# Substitutions at a nanobody interface with a YokE-like PH domain

The starting design was a 116-residue nanobody (VHH), modelled against the β-strands of a YokE-like PH domain-containing protein from Paenibacillus.

Target sequence: MIIATQPYYKVERIVAADSIETIIHQRSLCLYSDRIETAYREFQLAEIFDISFRDLGQGQGVLYLHTKQGVYAYPVETAAEPFITEVKRLLP

Starting nanobody: QLQLVESGGGLVQAGGSLRLSCTASGSWLVMGWFRQGPGKEREFVAYIIVAHGAPYYADSVKGRFTISRDNAKNTLYLQMNSLKSEDTAVYYCAALSHYATEFYVWGKGTRVTVSS

Residues are numbered sequentially along each chain, not by an antibody scheme. The nanobody's Val30, Phe44, Tyr47 and Ile49 covered a patch formed by target Tyr64, His66, Gly70 and Val71, while its Ala51 and His52 lay against target Arg54. Its CDR3 loop, including Leu96 to Tyr104, ran along target Val71 to Pro75 and reached Val11, Arg13 and Arg41. All structures and binding effects were computed and would need experimental confirmation.

Each candidate was made from the best design so far, the incumbent, and compared with it.

## The patch around target Tyr64 and His66

Tyrosine in place of Ile49 seemed to hurt predicted binding severely. The isoleucine had rested against target Tyr64, whereas the candidate could not be placed reliably on the target. A large aromatic ring may not have fitted the space available there.

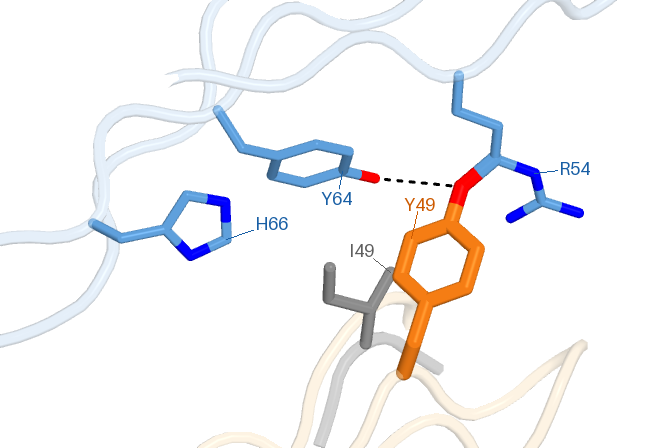
Tyrosine (orange) in place of Ile49 (gray), with target Arg54, Tyr64 and His66 in blue. The close-ups each come from a single predicted structure, whose polar contacts are dashed; the text counts only contacts that most of the models share.

With leucine in place of Tyr47, modelled recognition of the target was far poorer than in the incumbent. Tyr47 had hydrogen-bonded to target His66 and lain against both His66 and Val71. Leucine offers neither a flat ring nor a hydroxyl, which may explain why no dependable binding mode emerged.

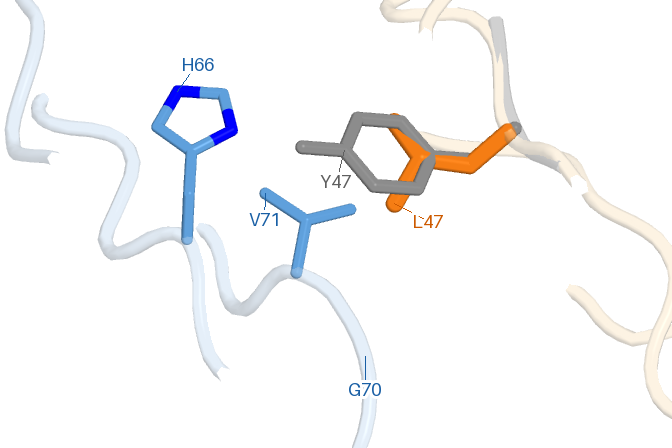
Leucine in place of Tyr47, laid onto the earlier design's pose, with target His66, Gly70 and Val71.

## The CDR3 contacts and the neighboring framework

Computationally, the binder carrying asparagine in place of Tyr99 bound comparably to the incumbent, which was retained. The tyrosine had touched target Val11 and Arg13 and hydrogen-bonded to the latter; asparagine only grazed these and Lys10. Elsewhere, binder Phe44 gained contact with target Phe49. The tyrosine's interactions appeared dispensable.

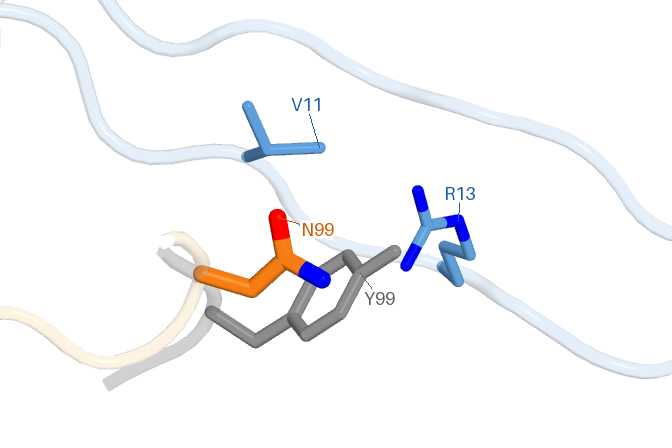
Asparagine in place of Tyr99, with target Val11 and Arg13.

Leucine in place of Tyr99 was also evaluated, and the prediction was neutral. Leucine kept a nonpolar contact with target Val11 but gave up Arg13, and binder Tyr56 parted from target Phe49. Neither loss carried an evident cost.

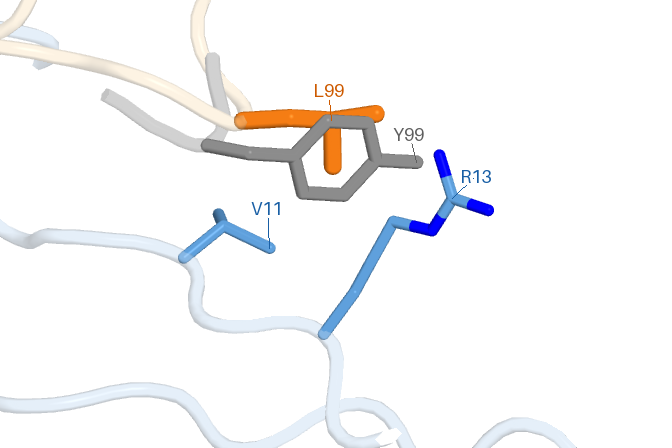
Leucine in place of Tyr99, with target Val11 and Arg13.

Following the introduction of phenylalanine in place of Tyr104, the complex showed impaired binding in the model. Tyr104 had hydrogen-bonded to the backbone of target Val71 and leaned on Tyr72, while the candidate's position was uncertain. Because phenylalanine lacks only the hydroxyl, a purely nonpolar ring seemed poorly suited to this site.

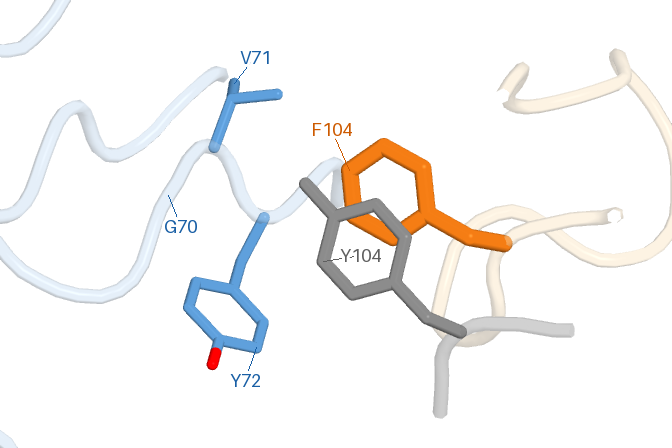
Phenylalanine in place of Tyr104, with target Gly70, Val71 and Tyr72.

In this model, isoleucine in place of Leu96 appeared to leave the binder no better or worse at binding. Leucine had sat against target Tyr72, whereas isoleucine, which branches closer to the backbone, merely brushed Val71 and Ala73. The original contact probably contributed little.

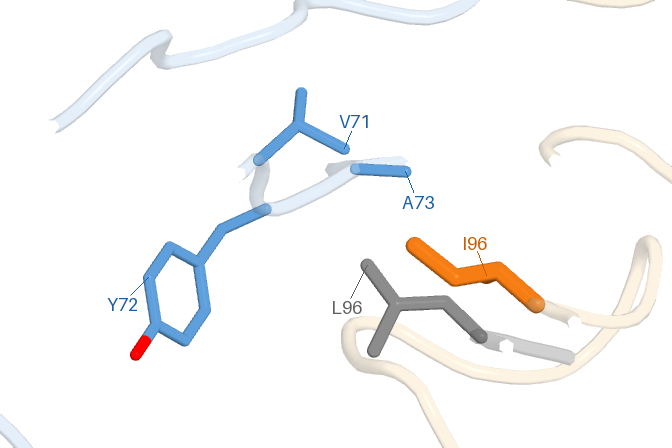
Isoleucine in place of Leu96, with target Val71, Tyr72 and Ala73.

Glutamine in place of Glu102 seemed to do nothing to predicted binding. Glutamate's hydrogen bonds to target Tyr8 and Thr38 disappeared, as did its packing against Thr38 and Tyr40. Glutamine kept the backbone hydrogen bond to target Arg41 and the contact with Tyr74, and added a hydrogen bond to the Ala73 backbone. Binder Val30 lost touch with target Tyr64. The negative charge did not appear necessary in this pose.

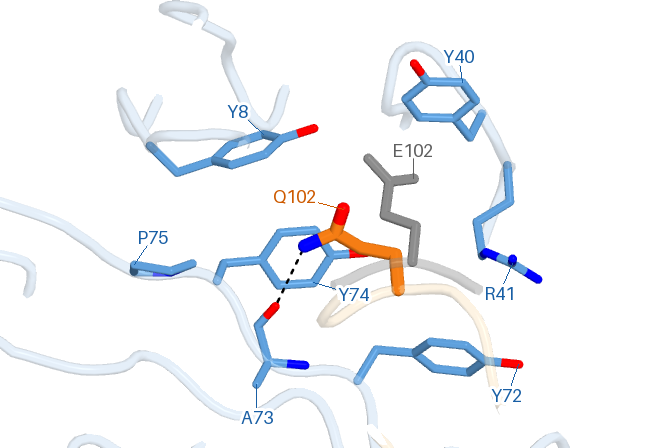
Glutamine in place of Glu102, with target Tyr8, Tyr40, Arg41 and Tyr72 to Pro75.

In the candidate with histidine in place of Tyr47, computed recognition was poorer than in the incumbent, and no trustworthy pose was obtained. Histidine is aromatic and can form hydrogen bonds, but it is shorter and may have been unable to engage target His66 and Val71 as tyrosine had.

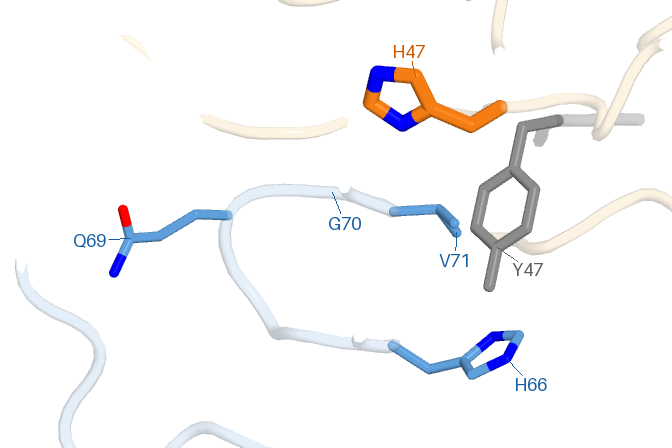
Histidine in place of Tyr47, with target His66, Gln69, Gly70 and Val71.

The binder carrying phenylalanine in place of Tyr99 was computed to bind about as well as the incumbent. The ring still lay against target Val11 and Arg13, and the hydrogen bond to Arg13 was lost without apparent penalty. The starting design remained the incumbent.

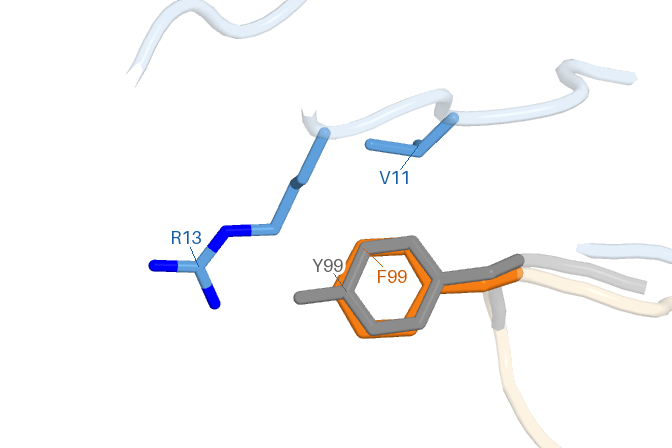
Phenylalanine in place of Tyr99, with target Val11 and Arg13.

## The strands bearing target Arg54, Tyr64 and His66

Aspartate in place of His52 was evaluated for its effect on binding, and the prediction was favorable. Histidine had rested on target Arg54, yet aspartate made no persistent target contact. Binder Leu29 gained contact with target Val62, binder Glu102 hydrogen-bonded to target Tyr74, and binder Tyr56 left target Phe49. Attraction between the carboxylate and Arg54 was plausible, although this candidate's contacts did not establish it. Asp52 was carried forward.

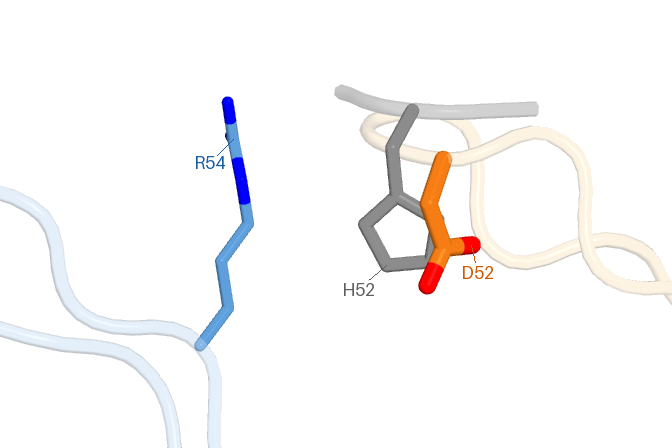
Aspartate in place of His52, with target Arg54.

With leucine in place of Tyr56, the complex showed greatly impaired predicted binding. In the new incumbent, Tyr56 lay against target His66. Leucine found no lasting partner, and binder Phe44 also lost target Gly70. The ring's reach and flat face may have helped seat this side of the nanobody.

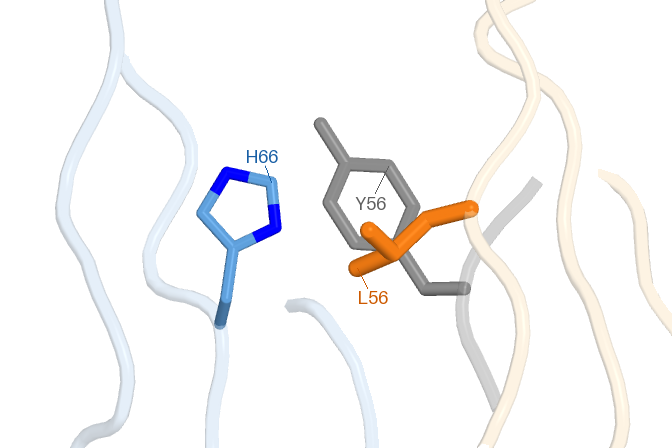
Leucine in place of Tyr56, with target His66.

In the model, isoleucine in place of Tyr47 appeared to leave the binder worse at binding. It preserved the tyrosine's contacts with target Gly70 and Val71 but lost both the hydrogen bond and the packing with His66. Binder Leu29 also separated from target Val62. Together with the leucine and histidine results, this suggested that the site needed tyrosine's combination of length, ring and hydroxyl.

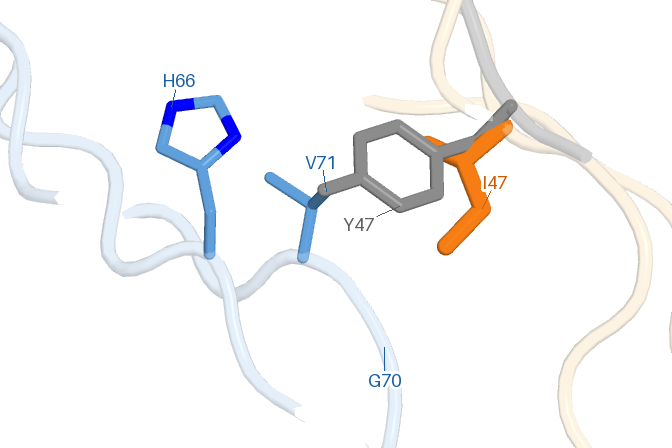
Isoleucine in place of Tyr47, with target His66, Gly70 and Val71.

Valine in place of Ile49 seemed to hurt computed binding. Both side chains touched target Tyr64, so the contacts alone did not explain the decline. Since the smaller valine and the larger tyrosine both fared worse, a close fit to isoleucine was a reasonable inference.

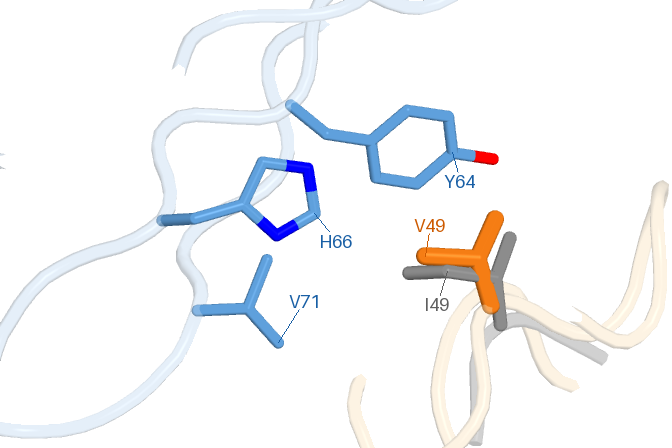
Valine in place of Ile49, with target Tyr64, His66 and Val71.

## The flanks near target Val11, Val62 and Tyr72

With glycine in place of Tyr99, predicted recognition was about equal to that of the incumbent, which was kept. The packing against target Val11 and Arg13 and the hydrogen bond to Arg13 gave way to glancing contacts with Lys10, Val11 and Pro75. Nearby adjustments may have compensated: binder Thr101 exchanged target Pro75 for Tyr74 and a backbone-to-backbone hydrogen bond with Ala73. Binder Leu96 moved from target Tyr72 to Ala73, which binder Leu29 no longer touched.

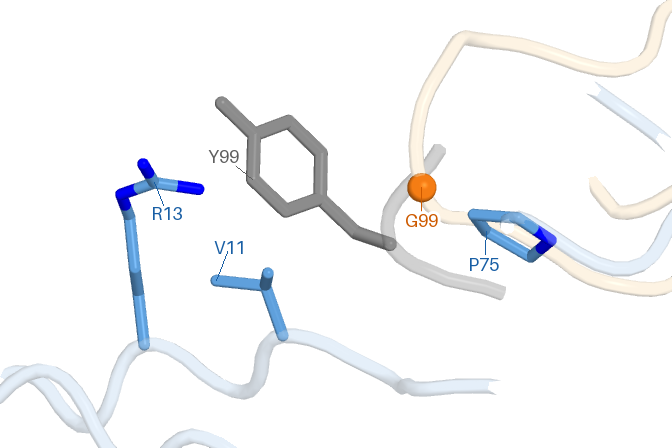
Glycine in place of Tyr99, with target Val11, Arg13 and Pro75.

Computationally, the binder carrying isoleucine in place of Ala51 bound more favorably than the incumbent. Alanine had scarcely reached target Arg54, whereas isoleucine settled against target Leu56 and Val62. Covering these nonpolar strand residues probably outweighed the loss of the hydrogen bond between binder Glu102 and target Tyr74. Ile51 joined Asp52 in the incumbent.

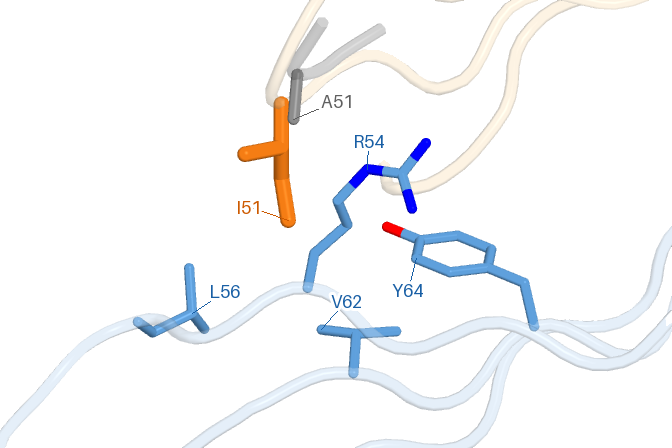
Isoleucine in place of Ala51, with target Arg54, Leu56, Val62 and Tyr64.

Aspartate in place of Tyr104 was assessed, and its predicted effect on binding was favorable. The hydrogen bond to the target Val71 backbone was lost, aspartate held no stable contact, and the nanobody shifted. Binder Leu96 traded target Tyr72 for Ala73, and binder Tyr99 gained target Tyr9 and Pro75. Binder Leu29 and Ile51 lost target Ala73 and Leu56, respectively. The tyrosine's hydrogen bond was therefore not essential, despite the phenylalanine result; a small charged residue may instead have permitted a better overall seating. Asp104 was retained.

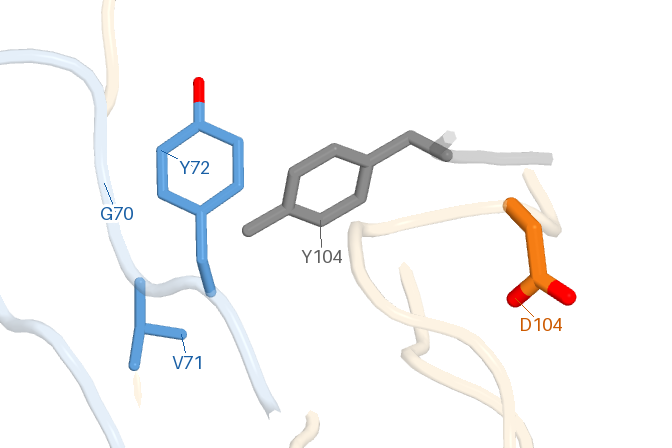
Aspartate in place of Tyr104, with target Gly70, Val71 and Tyr72.

## The interface as a whole

The best design of the series combined Ile51, Asp52 and Asp104. It was predicted to bind far better than the starting nanobody, and its interface was modelled with confidence. In this complex, binder Ile51 lay against target Arg54, and binder Asp52 and Glu102 formed salt bridges with target Arg54 and Arg41, respectively.

Final nanobody: QLQLVESGGGLVQAGGSLRLSCTASGSWLVMGWFRQGPGKEREFVAYIIVIDGAPYYADSVKGRFTISRDNAKNTLYLQMNSLKSEDTAVYYCAALSHYATEFDVWGKGTRVTVSS

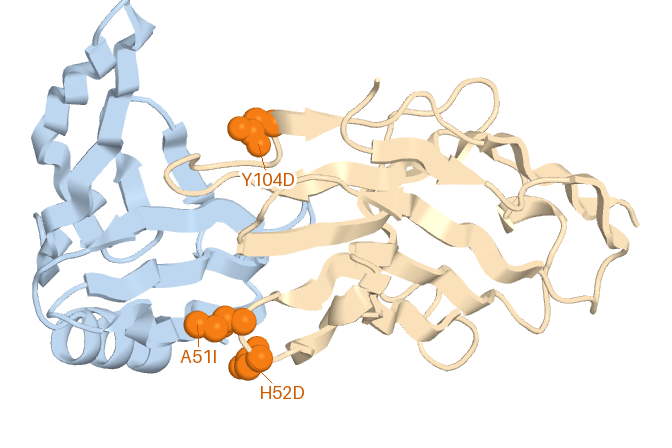
The final complex, with the target in pale blue, the binder in pale orange and the side chains that differ from the start as orange spheres.

The predictions favored a binder that closely covered target Tyr64, His66 and Val71. Binder Tyr47, Ile49 and Tyr56 appeared to carry this interface, with the tyrosines against His66, Tyr47 also hydrogen-bonding to it, and the isoleucine fitted against Tyr64. Near target Arg54, the predictions preferred a larger aliphatic side chain at binder position 51 and an acidic one at 52. At position 104, they favored aspartate over either aromatic residue, apparently through its effect on the pose.

Binder position 99 accepted everything tried, from glycine to phenylalanine, and positions 96 and 102 tolerated conservative substitutions, although all were tested before the pose shifted. The choices to avoid, according to the predictions, were aliphatic residues or histidine at 47, valine or tyrosine at 49, leucine at 56 and phenylalanine at 104.